# Mutating a nanobody against a cupin domain protein

The target is a Cupin type-2 domain-containing protein from Dikarya.

Target sequence: MPATSIPSILQSFTTLWSPRLVATVNDTDIKVAKLDGPFIFHAHPDSDELFYVLSGELTLEIEGADSVEMTAGDVYVVKRGVSHRPVARRAEVLMVERIGTVNTGDQPVSERTRVPEDVRGADT

Starting nanobody, numbered sequentially rather than by an antibody scheme: EVQLVESGGGLVQAGGSLRLSCAASGSGFSVLQMGWYRQAPGKQRVVVASILDSGSTNYSNSVKGRFTISRDNAKNTVYLQMNSLKPEDTAVYYCWLMTTSFDDYWGQGTQVTVSS

Here is the predicted structure of the unmutated complex.
Amino acid sequence: MPATSIPSILQSFTTLWSPRLVATVNDTDIKVAKLDGPFIFHAHPDSDELFYVLSGELTLEIEGADSVEMTAGDVYVVKRGVSHRPVARRAEVLMVERIGTVNTGDQPVSERTRVPEDVRGADT
Amino acid sequence: EVQLVESGGGLVQAGGSLRLSCAASGSGFSVLQMGWYRQAPGKQRVVVASILDSGSTNYSNSVKGRFTISRDNAKNTVYLQMNSLKPEDTAVYYCWLMTTSFDDYWGQGTQVTVSS
């Protein structure tokens, strides 16, 4: 199997807040997404979530703490149970999270809730 | 368009209480989440409490057990009951609202001053 090109995947869609599943390692998913504008506060009660900024700017508003400002090359892990709100300025991000995690976490399903599209390749 | 009107700020002695309220007005929107941020002098604006349309709440560790957020969905109004106030709670408090279209709205802020 050839390596997965994250730049090529990012060039293949324009939908915001719609993660693409690019790899799975053990019980952990690797996803990429395009983000712009604000999201909701949410938390993942039982799992940590890593953000890695590939391009653009991402602010993570952390409930009760100073915001975390991120640019390309920055990595941050939001610990389980910590409520956070991503606010992006044309950001492309890689995320690392437990299999089955949805982008809205402990919040009700809304129009922004997405099951990640599996782009690891398929038999077609 | 959504407009937010805050009330209830003021000067209070340490150990005292205040109740903030914020009413959302306008048409053509549905509320997904509401909350309260605060900004102390020289500090970043940070969220201290949030509440979903379902009623689920979250609090910062610094206010948990002392502050209570609640909402009246029929009036699109959010409240912050602040008890056992400390000088460190002194800040401008901002009402915040996110619609189901993920649009942010902010109030003008109300000053809360806690004297020691």
């Amino acid at each position: 199997m050839p390596a997965t090109s994250i730049p090529s995947i990012l060039q293949s869609f324009t939908t915001l807040w719609s993660p693409r599943l690019v790899a799975t390692v053990n019980d952990t998913d690797i996803k990429v997404a395009k983000l712009d504008g604000p999201f909701i506060f949410h938390a993942h009660p039982d799992s940590d979530e890593l953000f890695y900024v590939l391009s653009g700017e991402l602010t993570l508003e952390i409930e009760g703490a100073d915001s975390v400002e991120m640019t390309a090359g920055d990595v941050y892990v939001v610990k389980r149970g910590v409520s956070h709100r991503p606010v992006a300025r044309r950001a492309e991000v890689l995320m690392v999270e437990r299999i089955g995690t949805v982008n809205t976490g402990d919040q009700p399903v809304s129009e922004r809730t997405r099951v990640p599209e599996d782009v690891r390749g398929a038999d077609t | 368009e959504v407009q937010l009107v805050e009330s209830g700020g003021g000067l209070v002695q340490a150990g005292g209480s205040l109740r903030l309220s914020c009413a959302a007005s306008g048409s053509g929107f549905s509320v997904l989440q509401m909350g309260w941020y605060r900004q102390a002098p020289g500090k970043q604006r940070v969220v201290v409490a949030s509440i979903l349309d379902s009623g689920s709440t979250n609090y910062s560790n610094s206010v948990k057990g002392r502050f209570t957020i609640s909402r009246d969905n029929a009036k699109n109004t959010v409240y912050l009951q602040m008890n056992s106030l400390k000088p460190e709670d002194t800040a401008v408090y901002y009402c915040w609202l996110m619609t189901t279209s993920f649009d942010d709205y902010w109030g003008q802020g109300t000053q809360v001053t806690v004297s020691s």

All structures and mutation effects here are computed, not measured.

## Variant 1

Q: A colleague expects L32->R + L52->F + S54->F to bind more poorly than the starting design. Do the predictions agree?

A: Yes, predicted binding is weaker. Binder L32 in CDR1 rested on target I40 and L52 in CDR2 on target Q107 and P108, while S54 had no lasting partner. The variant cannot be placed reliably. A charge beside greasy I40 may be unwelcome, but any of the three mutations could be responsible.

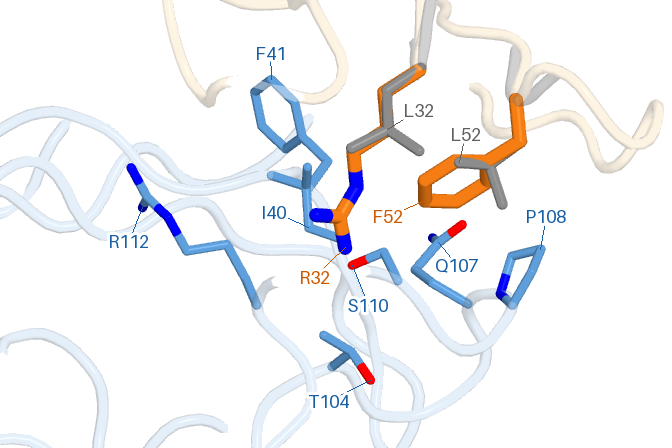
L32->R and L52->F overlaid on the earlier pose near target I40, Q107 and P108, with old side chains gray, new ones orange and target residues blue. In every panel, a dashed line is a polar contact in that particular model; only those that persist from model to model count as bonds in the text.

## Variant 2

Q: Would M98->F hurt how the binder sticks to the target?

A: No, it should help, and it becomes the running best. This CDR3 position lies against target P38, F39 and I40 both before and after. A rigid aromatic ring probably fits that hydrophobic loop better than flexible methionine. Elsewhere, binder F102 leaves target I40, and binder S60 moves from target G64 to E63.

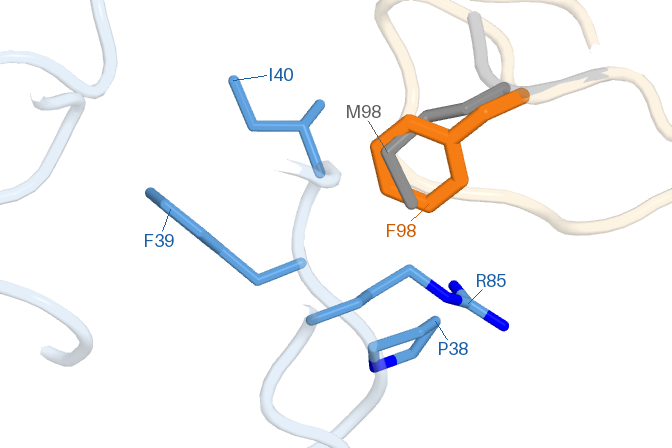
M98->F beside target P38, F39 and I40.

## Variant 3

Q: Statement: S30->R would impair recognition of the target. True?

A: True, predicted recognition is severely impaired, and no dependable binding mode emerges. Binder S30 in CDR1 had no stable contact to lose, so the contacts do not explain this.

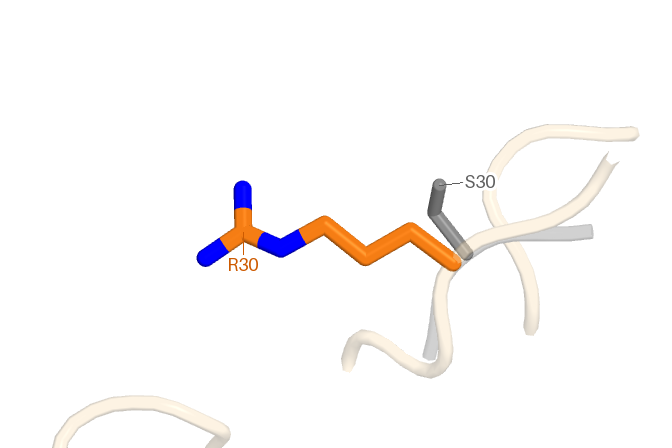
S30->R overlaid on the earlier pose, with no target residue close enough to draw.

## Variant 4

Q: Is it true, as my colleague thinks, that L52->P + F98->Y binds more poorly than the running best?

A: No, it is predicted to bind more strongly, and both mutations are kept. Binder L52 had drifted off the target, whereas P52 meets target P108. Y98 retains the ring's contacts with target P38, F39 and I40, reaches R112 and hydrogen-bonds to the P38 backbone. Tyrosine seems suited to a greasy patch with a polar edge, though proline may share the credit.

Binder Q33 also gains a hydrogen bond to target Q107, while binder S50 and T100 reach target F41 and E111, respectively. Binder L32 and F102 let go of target I40 and F39.

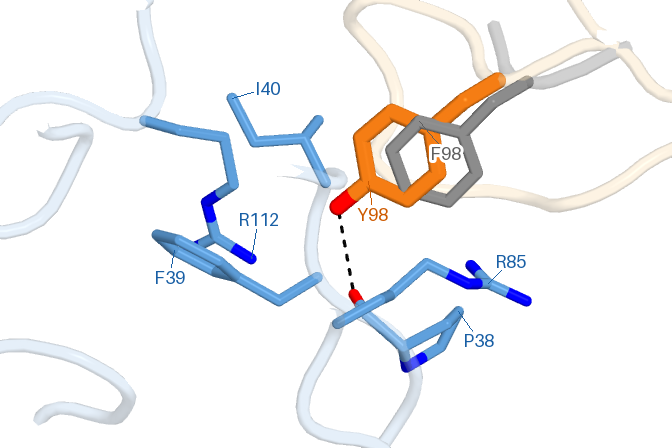
F98->Y among target P38, F39, I40 and R112.

## Variant 5

Q: Would T100->G + F102->K weaken the binder's hold?

A: Yes, it is predicted to hurt badly. In CDR3, T100 leaned on target E111, and F102 on E111 and R112. The variant has no trustworthy docking position. Glycine may loosen the loop, while lysine replaces a broad ring with a positive charge near the target's arginine.

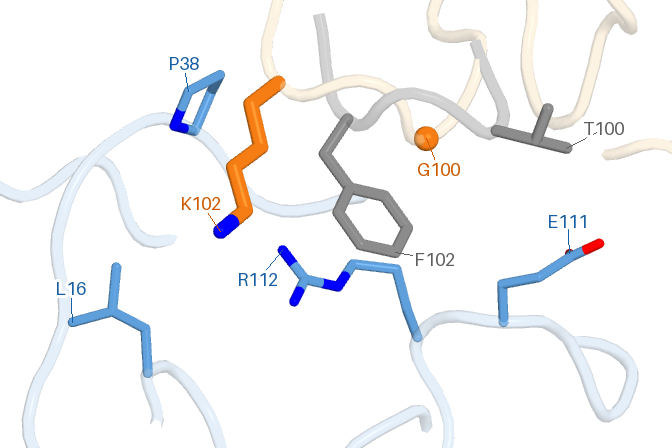
T100->G and F102->K overlaid on the earlier pose near target E111 and R112.

## Variant 6

Q: Statement: F102->W would impair recognition. True?

A: True for this running best: predicted recognition falls sharply. Binder F102 lay against target E111 and R112, and with tryptophan the complex becomes uncertain. The old contacts do not show why one aromatic ring cannot replace the other here.

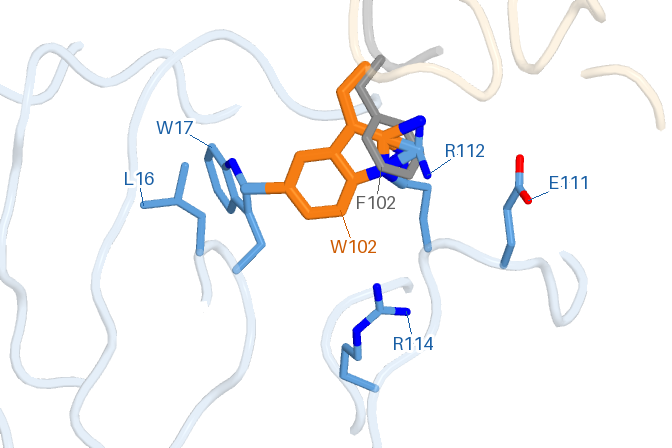
F102->W near target W17, E111 and R112.

## Variant 7

Q: My colleague suspects that Y98->G + T100->V binds more poorly than the running best. What is your view?

A: The prediction agrees, by a wide margin, and offers no reliable complex. Glycine removes the binder ring that covered target P38, F39 and I40, along with its hydrogen bond. Valine removes the hydroxyl from binder T100, beside target E111. The missing ring is the likelier cause, though it is not tested alone.

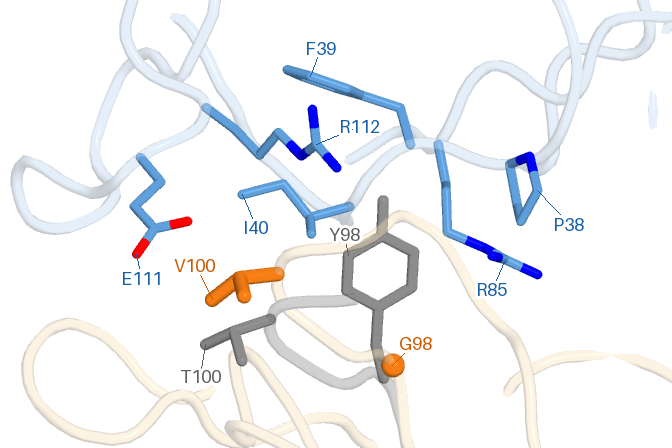
Y98->G and T100->V near target P38, F39, I40 and E111.

## Variant 8

Q: Would S56->G + Y59->L hurt binding?

A: Yes, a large loss is predicted. In CDR2, S56 only grazed target Q107 and Y59 only grazed E63, and neither replacement holds a contact. The binder shifts: framework Q44 and V46 leave target D66 and A65, and V47 loses its backbone hydrogen bond to target G64. These peripheral residues may help set the binding angle.

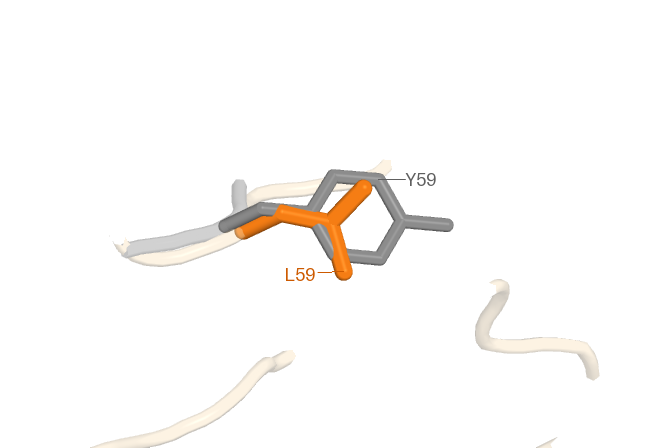
Y59->L with the old binder overlaid on the new pose and no target residue close enough to draw.

## Variant 9

Q: Statement: P52->N + Y98->R would impair recognition. True?

A: True, predicted recognition suffers greatly, and the binder's placement is unresolved. It gives up the proline that met target P108 and the tyrosine that covered target P38, F39 and I40. Arginine probably suits that hydrophobic patch poorly and may repel target R112, although asparagine could also contribute.

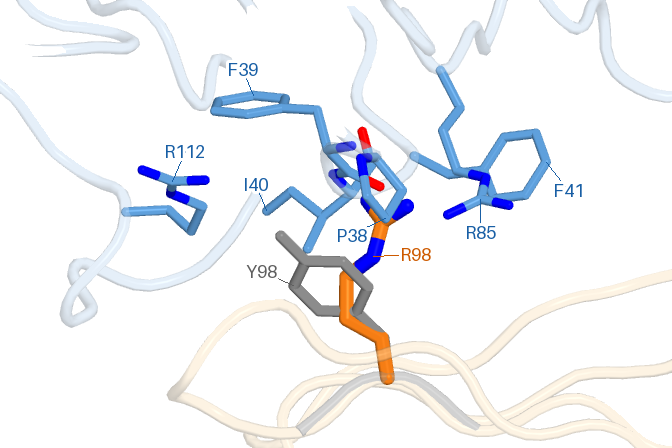
Y98->R overlaid on the earlier pose near target P38, F39, I40 and R112.

## Variant 10

Q: Does Y59->S + D104->S bind more poorly than the running best, as my colleague believes?

A: Yes, much more poorly in the prediction, with no convincing arrangement of the pair. Binder Y59 only brushed target E63, but D104 in CDR3 touched target P38 and formed a salt bridge with R85. Serine cannot supply that charge, making this the more obvious suspect.

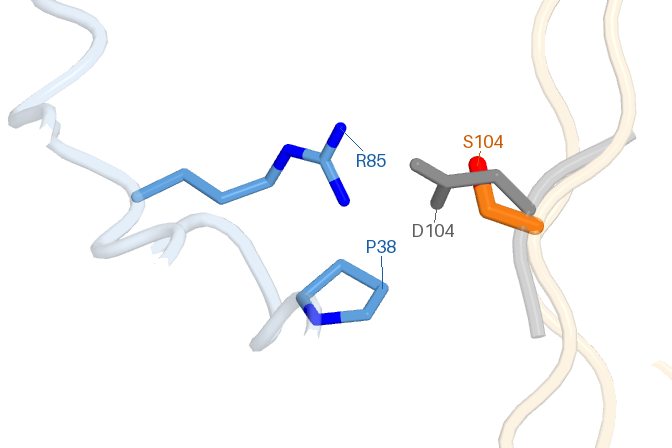
D104->S overlaid on the earlier pose near target P38 and R85.

## Variant 11

Q: Would Y59->H + D103->R hurt how the binder sticks?

A: No, it is expected to help, and the pair joins the running best. Binder position 59 loses its faint touch on target E63, and position 103 in CDR3 has no regular partner before or after. The contacts leave the gain unexplained.

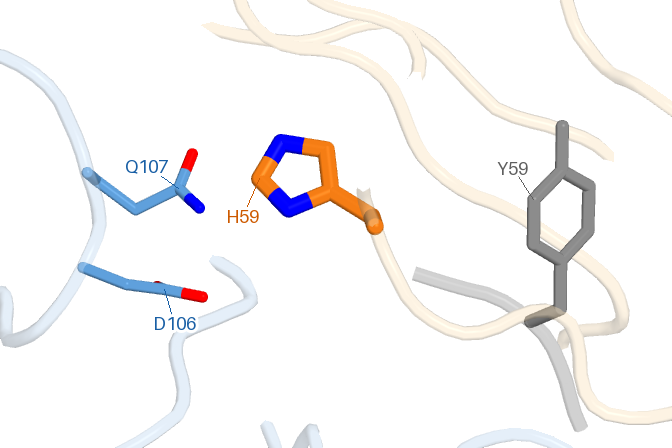
Y59->H near target D106 and Q107, with the old binder overlaid on the new pose.

## Variant 12

Q: Statement: S50->D + W96->Q would impair recognition. True?

A: True, the predicted damage is large, and the variant finds no clear seat. Binder S50 in CDR2 and W96 in CDR3 both pressed against target F41, with W96 also meeting R85. Glutamine removes a broad aromatic surface, while aspartate brings charge next to the F41 ring and acidic target E63. Either could be costly.

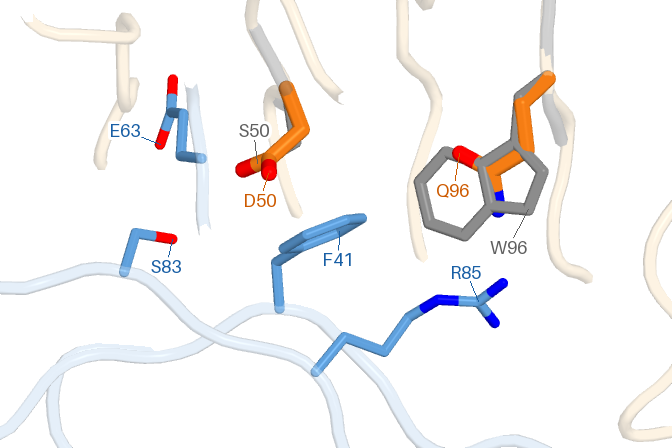
S50->D and W96->Q overlaid on the earlier pose near target F41, E63 and R85.

## Variant 13

Q: A colleague thinks S50->E + H59->L + T100->S binds more poorly than the running best. Is that so?

A: Yes, predicted binding is far weaker, and the geometry is uncertain. Binder S50 touched target F41, T100 touched target E111, and H59 had no persistent contact. An acid at binder position 50 again accompanies a large loss, suggesting a mismatch near target F41 and E63. However, leucine at 59 also appeared in an earlier loss.

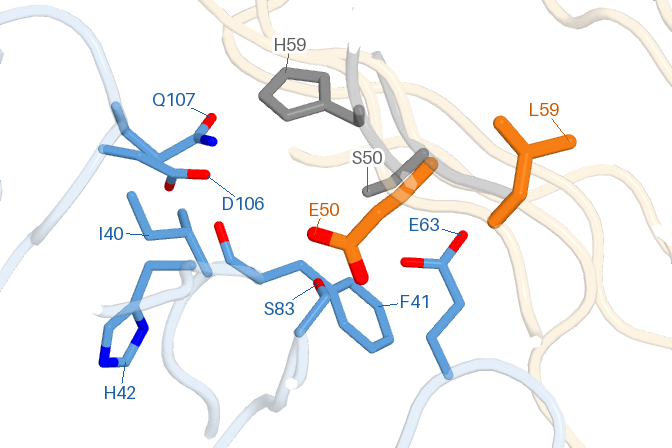
S50->E and H59->L overlaid on the earlier pose near target F41, E63 and Q107.

## Variant 14

Q: Would H59->W + F102->W hurt binding?

A: No, the prediction shows no real effect, so the running best stays. Binder position 59 remains unengaged. W102 gives up target E111, keeps R112 and reaches the aromatic W17 and F39. The same mutation fared badly in variant 6, so its effect apparently depends on the rest of the binder, which now differs at 59 and 103.

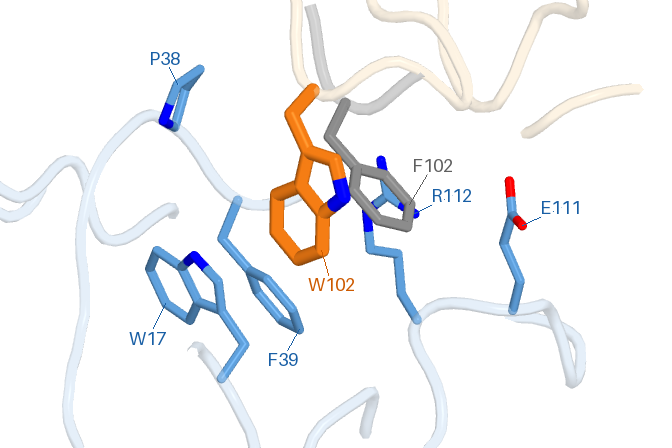
F102->W among target W17, F39, E111 and R112.

## Variant 15

Q: Statement: H59->Y + Y98->M + R103->D would impair recognition. True?

A: True, these returns to the starting residues greatly impair predicted recognition. Binder M98 still covers target P38, F39 and I40, but lacks the hydrogen bonds Y98 now makes to the P38 backbone and R112. Binder P52 and F102 lose target P108 and E111. Binder Y59 skims target E63 and D103 stays unengaged, but reversing that earlier gain may matter too.

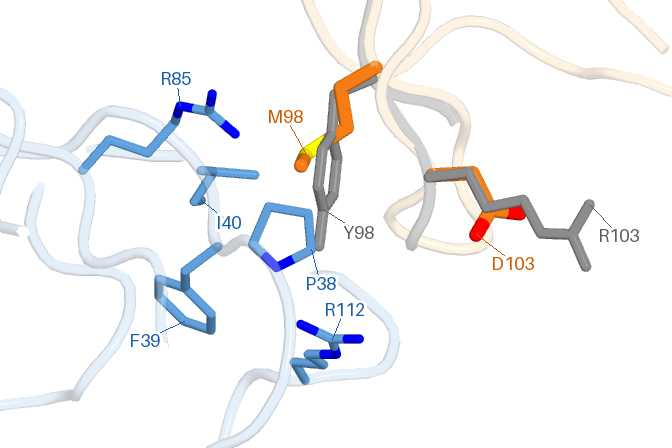
Y98->M and R103->D near target P38, F39, I40 and R112.

## Variant 16

Q: Is my colleague correct that H59->R + S101->E + F102->W binds more poorly than the running best?

A: No, modelled binding is stronger, and all three mutations carry forward. Binder R59 stays unengaged, and W102 again trades target E111 for W17 and F39 while keeping R112. Binder position 101, previously free, now lightly touches target R112. That arginine also gains a contact with binder L32 and backbone hydrogen bonds with T99 and T100. The new glutamate's negative charge may help settle it against CDR3, but no mutation is isolated.

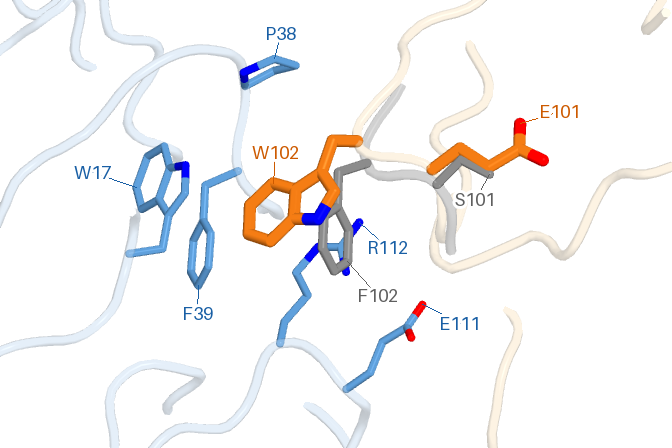
S101->E and F102->W near target W17, F39 and R112.

## Variant 17

Q: Would T100->I + W102->F loosen the binder's grip?

A: No, predicted binding is comparable, and the running best is unchanged. Like threonine, binder I100 meets target E111 and keeps the backbone hydrogen bond with R112, so the hydroxyl seems dispensable. Binder F102 retains target W17 and R112 but loses F39, and T99 loses its bond to R112. Either ring appears workable here.

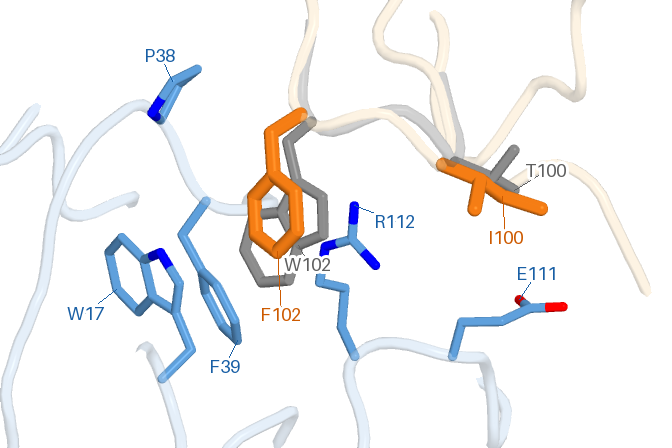
T100->I and W102->F near target W17, F39, E111 and R112.

## Variant 18

Q: Statement: L32->Y would impair recognition. True?

A: True, predicted recognition drops steeply. Like leucine, binder Y32 touches target I40 and R112, and it adds a hydrogen bond to S110. Yet binder T100 loses target E111. The larger ring may disturb the neighboring CDR3 fit, so an extra hydrogen bond is no guarantee of improvement.

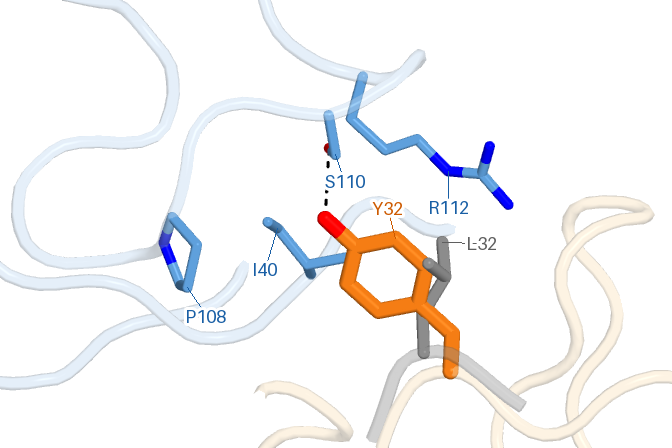
L32->Y beside target I40, S110 and R112.

## Variant 19

Q: Would you agree with my colleague that Q33->S binds more poorly than the running best?

A: Yes, the computed loss is large. Binder Q33 in CDR1 lay against target I40 and F41, hydrogen-bonding to the F41 backbone and Q107. Serine keeps none of this, probably because it is too short. Binder L32 and T99 also lose their links to target R112, and T100 leaves target E111.

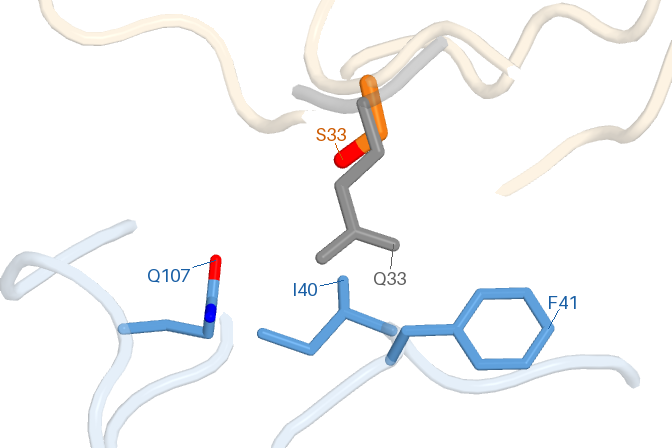
Q33->S near target I40, F41 and Q107.

## What this target wants from a binder

The overall best is variant 16, carrying L52->P + Y59->R + M98->Y + S101->E + F102->W + D103->R. Its interface is modelled with confidence, and it is predicted to bind far better than the start.

Final sequence: EVQLVESGGGLVQAGGSLRLSCAASGSGFSVLQMGWYRQAPGKQRVVVASIPDSGSTNRSNSVKGRFTISRDNAKNTVYLQMNSLKPEDTAVYYCWLYTTEWRDYWGQGTQVTVSS

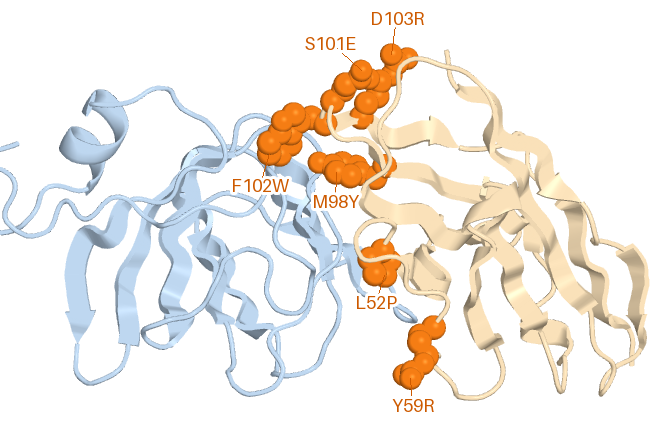
The final complex, with the target pale blue, the binder pale orange and side chains that differ from the start as orange spheres.

The predictions favor aromatic cover for the target's P38–F41 loop, with polar groups at its edges. Binder Y98 supplies both a ring and a hydrogen-bonding hydroxyl, while W96 and framework Y37 meet target F41. Beside them, the predictions favor a long polar glutamine at binder position 33, leucine at 32 and a small, neutral serine at 50.

Two target arginines frame this patch. R85 pairs with binder D104 and hydrogen-bonds to Y37. R112 is held by binder Y98, the backbone of T99 and T100, and an aromatic residue at 102, where the choice of ring depends on context. Farther out, binder P52 meets target P108, and framework Q44 and V47 hold the target's E63–S67 loop. Binder R59, E101 and R103 arrived in favorable combinations, but their individual value is unknown.

The predictions most clearly discourage shortening binder Q33, placing tyrosine at 32 or placing arginine at 30. Combined mutations also argue against acids at 50, leucine at 59, losing the rings at 96, 98 or 102, and removing the charge at 104.